The target is a MarR family winged helix-turn-helix transcriptional regulator from Gammaproteobacteria: MANNPELSLNEFIPYILSVLSNEISQNIASQYEQGFGIDLHQWRVMAILGEHSALSAVEVSHKTAMDKVAVSRAVKKLLAQKLVVREISEFDKRRSILSLSEDGLLIYKQVVPLAKSYETKLLQTFNKTELKQLTKLLQKLKNANDKLIAHTD

The starting design is a 66-residue minibinder: MTVEEKIDIVNDEIFAIELILEARRRNGLDDTEEGRRISDALFAKAKALFARFPELLEEREAERNQ

A model of the two together, with the target as the first chain:
């Protein structure tokens, strides 16, 4: 039979992952946006700073998978709300670093359990074997993509 | 120019300078004295903007409470 080289988005893994990731992220955001006055992009920056303690804005942009403009705007809002502080690095006087303020850390500690609770509900229909395999397959896919990027450089 | 526009411009300029400084470090451009002088001058500009940012935020708050 004739091949029709159509793209079926519902079977295209990159599209499936993109849509699912966006939907899950927005649903998690609904748990914290109203109560804490931060949006999804601000939370992603806060989450990175909560995990890594102190980073430059450029380092944050590399870790978040957000475009640089979105990072800059989120950092602006977080600084204005005093949830993040900017300081000159003790180790490189030509560099500034960002970290969570005391108030920022308080919010971070309250949002983490909300995000984890949503993840638990999301995954509740999976057994332990399925979760292990899901994690393994996602890592395999990531490694395959990293390999392809290295060959195109 | 509105105070909100000034805040955006200052924030964008800080981020642009930081990107330039990171690229300079990554490419070894601070390995010479002239390169270090250029980077020091760029960072001095960023530091002046760091001070400008909270001033503009206070100006915005004053306009909102009017």
């Amino acid at each position: 039979m004739a091949n029709n080289p159509e793209l079926s988005l519902n079977e295209f893994i990159p599209y499936i992952l993109s849509v699912l990731s966006n939907e899950i992220s927005q649903n998690i955001a609904s748990q914290y946006e109203q109560g804490f006055g931060i949006d999804l992009h601000q939370w992603r920056v806060m989450a990175i700073l909560g995990e890594h303690s102190a980073l430059s804005a450029v380092e944050v942009s590399h870790k978040t998978a957000m475009d640089k403009v979105a990072v800059s705007r989120a950092v602006k809002k977080l600084l204005a709300q005093k949830l993040v502080v900017r300081e000159i690095s003790e180790f490189d006087k030509r560099r500034s670093i960002l970290s969570l303020s005391e108030d920022g850390l308080l919010i971070y500690k309250q949002v983490v359990p909300l995000a984890k609770s949503y993840e638990t509900k999301l995954l509740q229909t999976f057994n332990k074997t399925e979760l292990k395999q899901l994690t393994k397959l996602l890592q395999k896919l990531k490694n395959a993509n990293d390999k392809l990027i290295a060959h195109t450089d | 120019m509105t105070v909100e526009e000034k805040i955006d411009i200052v924030n964008d300029e800080i981020f642009a300078i930081e990107l330039i400084l990171e690229a300079r470090r990554r490419n070894g451009l601070d390995d010479t004295e002239e390169g270090r002088r250029i980077s020091d001058a760029l960072f001095a500009k960023a530091k002046a903007l760091f001070a400008r940012f909270p001033e503009l935020l206070e100006e915005r708050e004053a306009e909102r409470n009017q």

The site spans target helices carrying Ala57, Val58, Lys68, Ser72 and Lys76, and strands carrying Arg86, Ile88 and Ser96, with a loop rich in basic residues between them. The binder meets this surface with two helices. All structures and binding changes here are computed, and none has been measured. Each step mutates the working design, meaning the best so far, and is compared with it.

What does L19K/S39K do to the starting design? It is predicted to diminish binding sharply, and no reliable pose emerges. Binder Leu19, on the first helix, had rested against target Val58 and Lys68, while Ser39, on the second, only grazed target Arg94. Both new lysines would bring positive charge near positive target residues, so repulsion is a plausible cause.

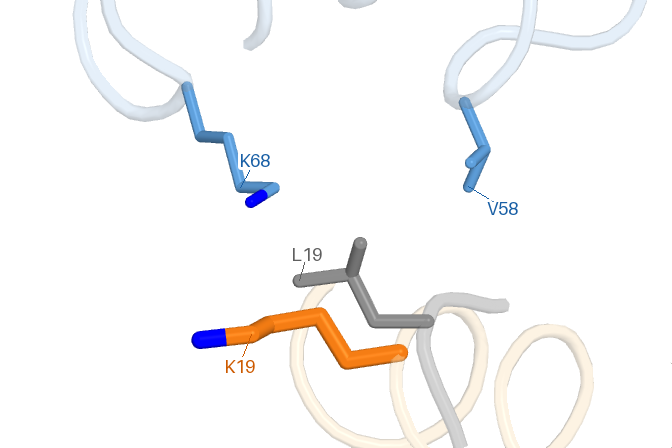
L19K laid onto the earlier pose beside target Val58 and Lys68, with the old side chain gray, the new one orange and target residues blue. Only one of the repeated predictions is pictured each time, with dashes for its possible hydrogen bonds; the discussion ignores those that don't recur across predictions.

How does N11E/L19Q fare? This variant is expected to be a much weaker binder, with no dependable placement on the target. Binder Asn11 had hydrogen-bonded to target Ser72, including its backbone, and leaned on Lys76. Glutamate is longer and lacks asparagine's hydrogen-bond donor, while glutamine makes binder position 19 polar. Either could be responsible.

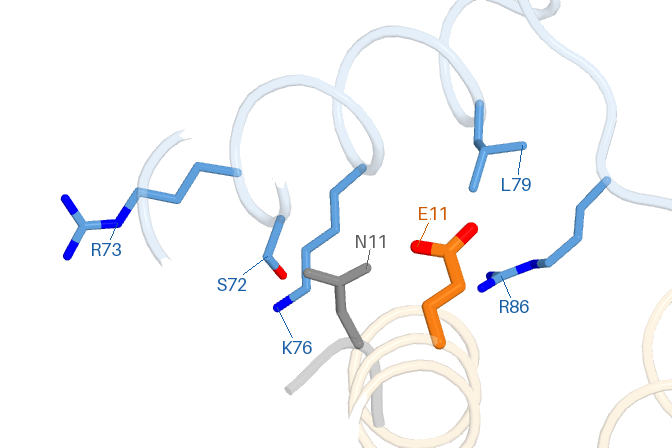
N11E with target Ser72, Arg73, Lys76, Leu79 and Arg86.

What comes of L29E/R36E? The pair is predicted to be very harmful. Binder position 29, in a loop, has no lasting target contact either way. Binder Arg36 had lain against target Arg94 despite their like charges, so glutamate might seem a better partner, but it hardly reaches that arginine. The pose shifts: binder Asn11 trades target Ser72 for Arg86, and binder Asp12 bonds to Ser72 instead. Complementary charges alone evidently don't ensure a better fit.

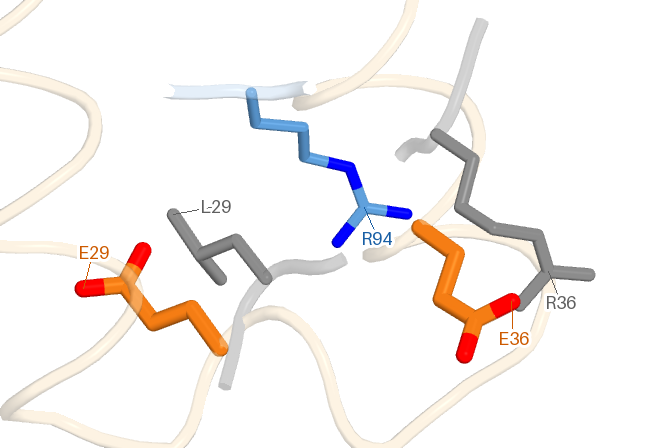
R36E and L29E, with target Arg94.

And F15Q/F53L? Binding is predicted to fall steeply, leaving no trustworthy pose. On the first helix, binder Phe15 had covered target Ala57, Lys68 and Ser72. On the second, Phe53 had met target Lys76 and Leu79. Aromatic rings can lie along the hydrocarbon stretch of a lysine, and a polar glutamine or smaller leucine may fill that space poorly.

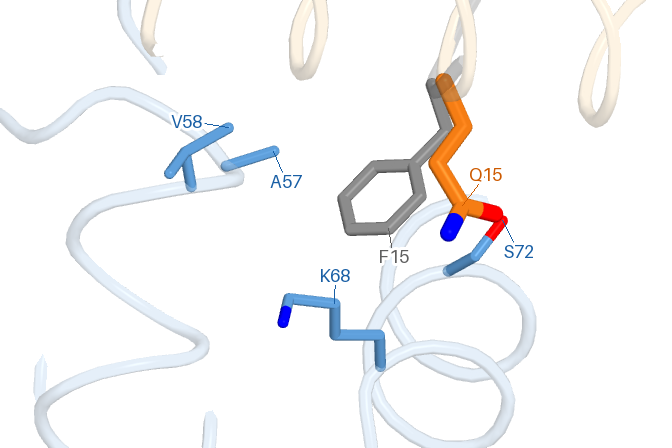
F15Q laid onto the earlier pose, with target Ala57, Val58, Lys68 and Ser72.

Where does D40Q/F50W lead? To a design expected to bind far more weakly. Binder Gln40 still touches target Arg94 but cannot keep the aspartate's salt bridge, and binder Asp30 pairs with that arginine instead. Binder Trp50 retains the contacts with target Arg86 and Ser96 and adds Ile88. Meanwhile, binder Arg25 loses its salt bridge to target Asp92, and binder Arg36 leaves Arg94. Lost charge or extra bulk may be unsettling the contacts with the target loop.

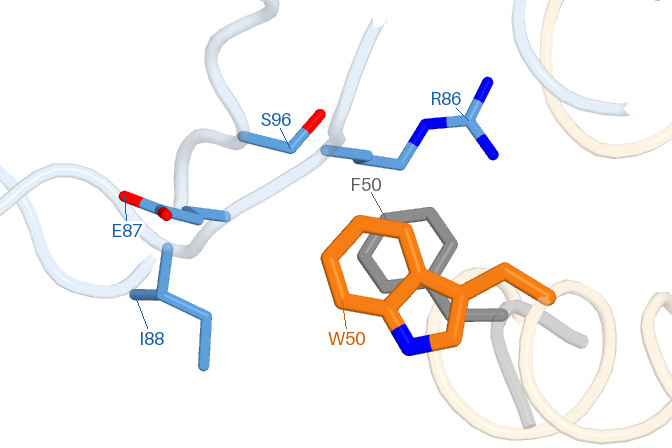
F50W with target Arg86, Glu87, Ile88 and Ser96.

What happens with F43I/F53I? These mutations are predicted to diminish binding greatly, and the pose becomes uncertain. Binder Phe43, on the second helix, had nestled against target Ile88 and the loop residues Lys93, Arg94 and Arg95. Isoleucine is hydrophobic too, but it is shorter and branched near the backbone, so it may not replace a flat ring here or at binder position 53.

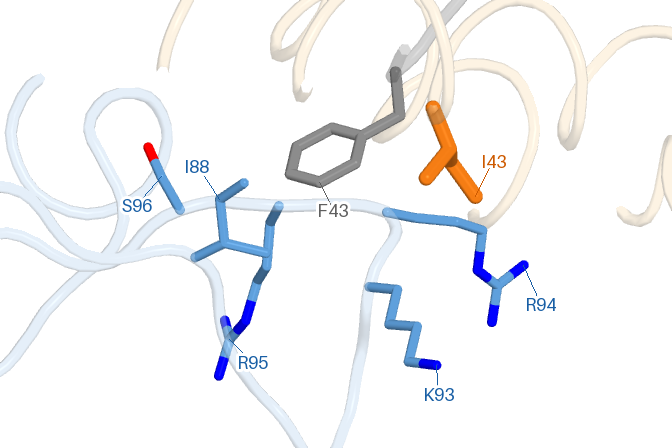
F43I with target Ile88, Lys93, Arg94, Arg95 and Ser96.

How about F43R/F50Q? A much weaker binder is expected, again without a credible pose. Arginine at binder position 43 would face an already positive loop, and glutamine at 50 removes the hydrophobic surface that lay on target Arg86 and Ser96. The two effects cannot be separated.

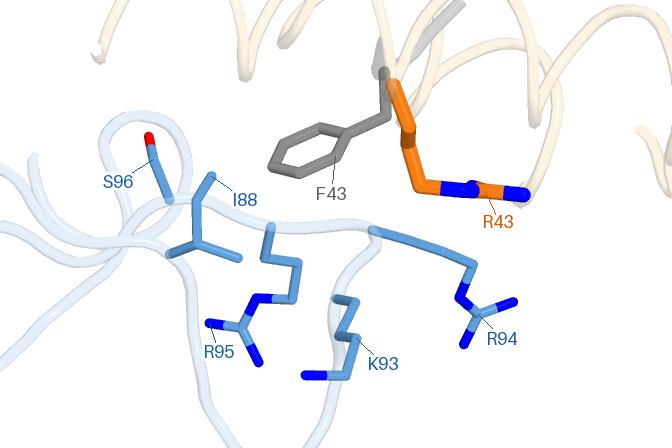
F43R with target Ile88, Lys93, Arg94, Arg95 and Ser96.

What is the effect of D40Q/F43Q? It is predicted to be severely harmful, and the binder finds no convincing position. Together the mutations remove the binder's salt bridge to target Arg94 and the ring beside it. Hydrophobic, charged and neutral polar replacements for binder Phe43 have now all fared badly, which suggests the ring matters, though each came with another mutation.

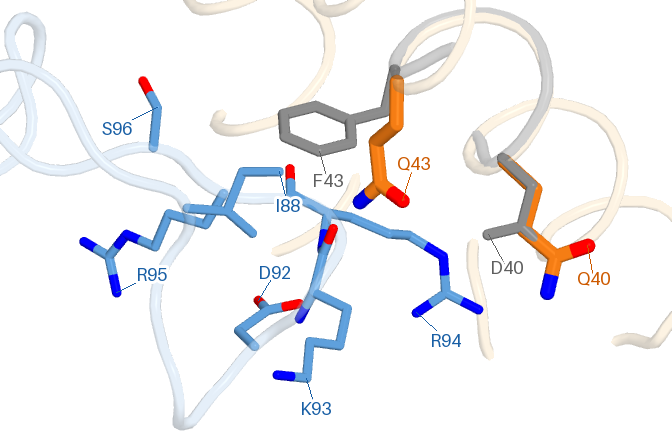
F43Q and D40Q laid onto the earlier pose, with target Ile88, Asp92, Lys93, Arg94, Arg95 and Ser96.

What does E22D/F50M bring? It is predicted to boost binding, and this variant becomes the working design. Binder Asp22, on the first helix, touches target Val58 as the glutamate did, and binder Met50 keeps target Arg86 and Ser96 as partners, so the contacts don't explain the gain. Flexible, nonpolar methionine may fit the strands better than phenylalanine, tryptophan or glutamine, but the shorter acid could equally be the cause.

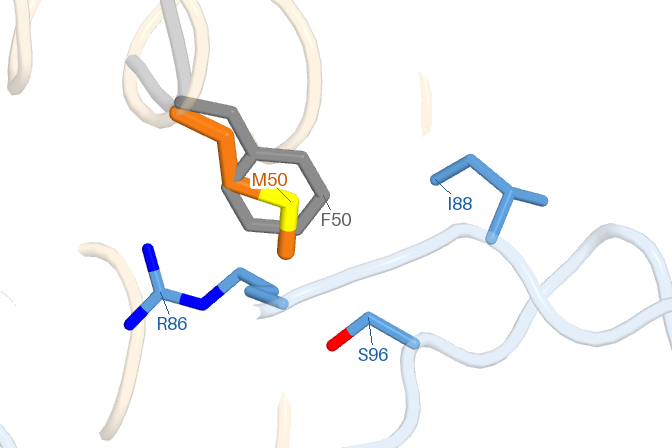
F50M with target Arg86, Ile88 and Ser96.

How does A48P/P54D turn out? The result is expected to be a stronger binder, so both mutations join E22D/F50M in the working design. Both positions lie in the binder's second helix, and neither touches the target consistently before or after. Elsewhere, binder Phe15 gains target Val58, and binder Asp22 hydrogen-bonds to target His62 while nearing the like-charged Glu59. Binder Ile14 loosens from target Arg86. Proline constrains the backbone, so moving one may subtly alter how the helices sit.

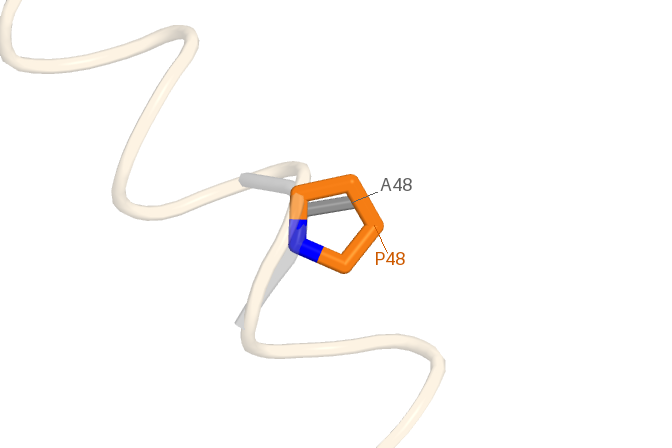
A48P, with no target residue close enough to be drawn.

What follows from N11S/R25Y? A large drop in binding is predicted. Binder Ser11 still touches target Lys76 but loses the hydrogen bonds to Ser72, perhaps because it is too short. Binder Arg25, which in the working design forms a salt bridge with target Glu59 and sits near Arg95, gives way to a tyrosine with no stable contact. Binder Ile14 regains target Arg86, but Phe15 slips off target Val58.

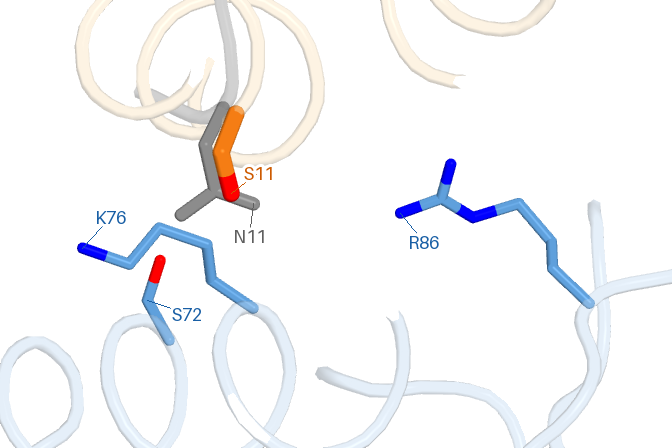
N11S with target Ser72, Lys76 and Arg86.

What about R25Y/S39D? This pairing is predicted to be harmful. Binder Tyr25 again loses the salt bridge to target Glu59, and binder Asp39 settles against target Arg94 without forming one. The milder decline than in the previous step hints that losing binder Asn11 was costly there, although Asp39 could also be compensating here.

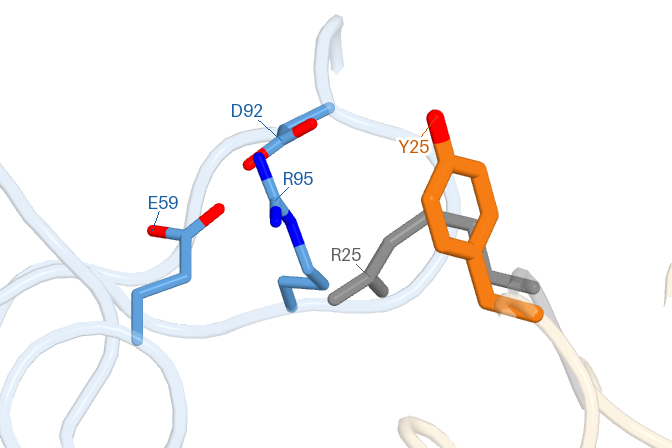
R25Y with target Glu59, Asp92 and Arg95.

How does the design respond to L19E/R37E? It is expected to become a weaker binder. Binder Glu19 forms a salt bridge with target Lys68 but gives up Val58, and binder Phe15 leaves both of those residues while picking up target Val75. Binder position 37 stays clear of the target. The new charge pair apparently doesn't repay the lost packing, consistent with all the polar replacements for Leu19.

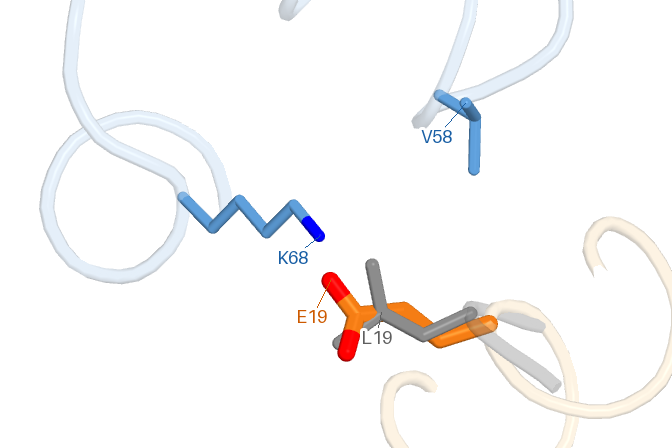
L19E with target Val58 and Lys68.

What do we get from D8E/F53V? Binding is predicted to diminish drastically, with no well-defined pose. Binder Asp8, on the first helix, had formed a salt bridge with target Lys76, the same residue that binder Phe53 lies against. Glutamate keeps the charge but changes the reach, and valine, like leucine and isoleucine before it, probably covers too little of target Lys76 and Leu79.

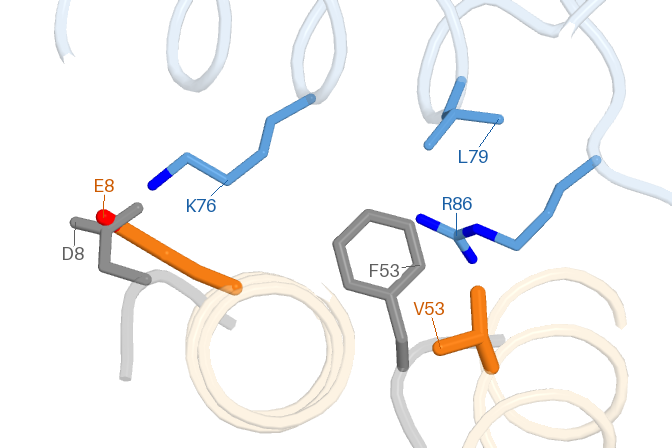
F53V and D8E with target Lys76, Leu79 and Arg86.

What if D22E/M50F restores two starting residues? The reversal is predicted to diminish binding. Binder Glu22 keeps target Val58 but loses the hydrogen bond to His62, while binder Phe50 has the same partners as methionine. Binder Phe15 also lets go of target Val58, and a new salt bridge from binder Asp12 to target Arg73 does not make up the difference. This supports Asp22 and Met50 as a pair, without showing which matters more.

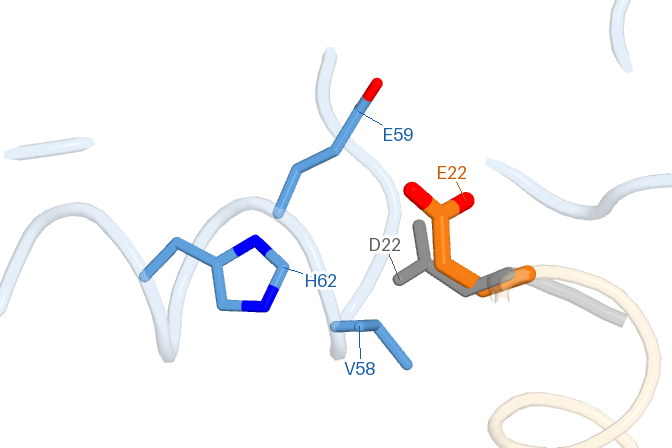
D22E with target Val58, Glu59 and His62.

Where does D8E/I14W leave things? It is predicted to be harmless but no real improvement, so the working design stays. Binder Glu8 loses the salt bridge and only brushes target Arg73 and Lys76. Binder Trp14 spreads over target Ala57, Val75 and Arg86, where isoleucine made only glancing contact with Arg86. A gain and a loss may be cancelling. Since D8E is tolerated here, F53V looks the likelier culprit in their earlier pairing.

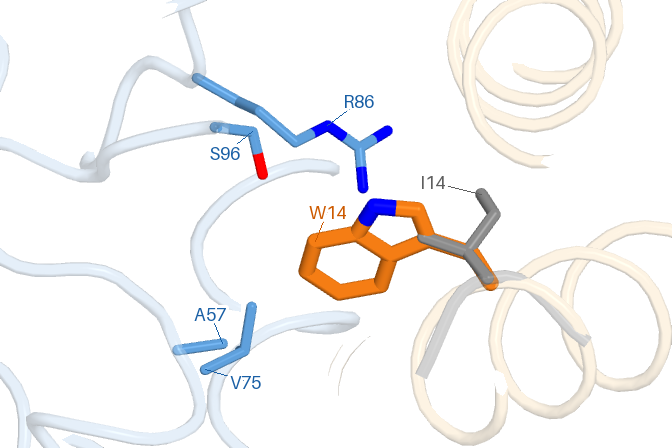
I14W with target Ala57, Val75, Arg86 and Ser96.

What does D8L/N11D do? The variant is expected to be a far weaker binder, and its pose is unresolved. Leucine at binder position 8 cannot form a salt bridge with target Lys76. Aspartate at 11 matches asparagine's size but lacks the amide that can donate a hydrogen bond to target Ser72. Taken with the glutamate and serine variants, this suggests that position 11 needs both the right length and a donor.

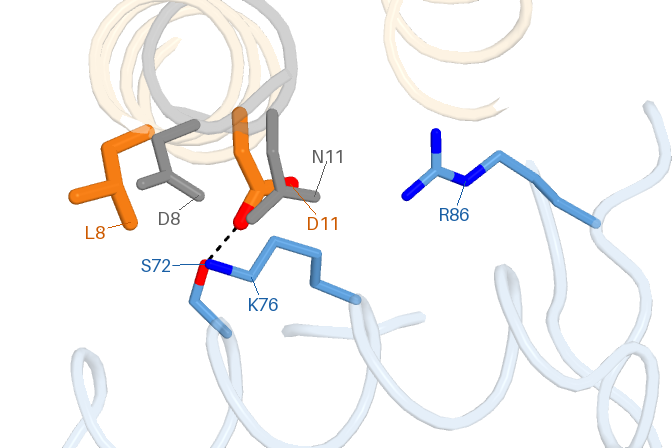
N11D and D8L with target Ser72, Lys76 and Arg86.

How does F15W/S39A compare? It is predicted to be harmful. Binder Trp15 keeps the phenylalanine's partners and adds target Val71, and binder Ala39 skims target Arg94 much as serine did. Binder Arg25 comes to rest on target Arg95, but binder Asn11 loses its hydrogen bond to the backbone of target Ser72. The larger ring may be nudging the first helix out of place.

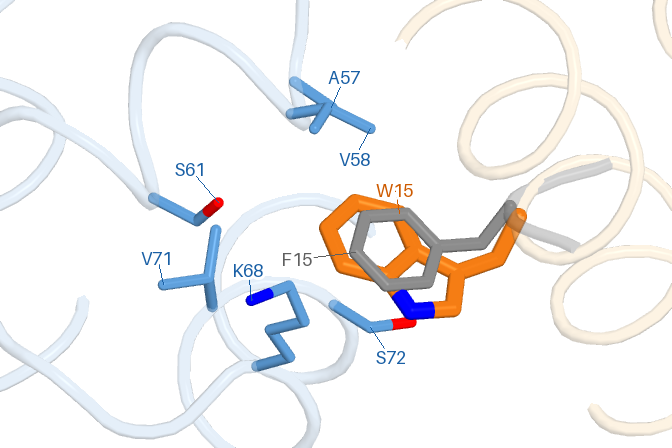
F15W with target Ala57, Val58, Ser61, Lys68, Val71 and Ser72.

The best design overall carries E22D/A48P/F50M/P54D. It has a confidently modelled interface and is expected to be a much stronger binder than the start.

Its sequence is: MTVEEKIDIVNDEIFAIELILDARRRNGLDDTEEGRRISDALFAKAKPLMARFDELLEEREAERNQ

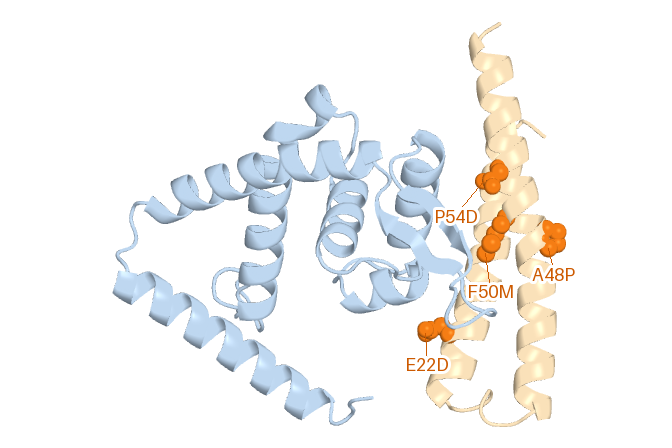
The final complex, with the target pale blue, the binder pale orange and side chains that differ from the start shown as orange spheres.

So what does this target want? Because the mutations came in pairs, any single-position preference is an inference. On the binder's first helix, the predictions favor Asn11 for hydrogen bonds to target Ser72, and hydrophobic Phe15 and Leu19 over target Val58 and Lys68. They also favor a short acid at binder position 22 by target His62, Arg25 opposite target Glu59, and, less firmly, Asp8 beside target Lys76.

On the second helix, they favor aromatic rings at binder position 43, against target Ile88 and the basic loop, and at 53, against target Lys76 and Leu79. Binder position 40 appears to want an acid for target Arg94, and 50 a flexible hydrophobic side chain over target Arg86 and Ser96. Away from the interface, binder Pro48 and Asp54 are favored together.

The predictions argue against polar residues at binder positions 15 and 19, smaller side chains at 43 and 53, and added positive charge facing the target's lysines and arginines. Tryptophan at binder position 15 or 50 is also disfavored, even though it touches more of the target.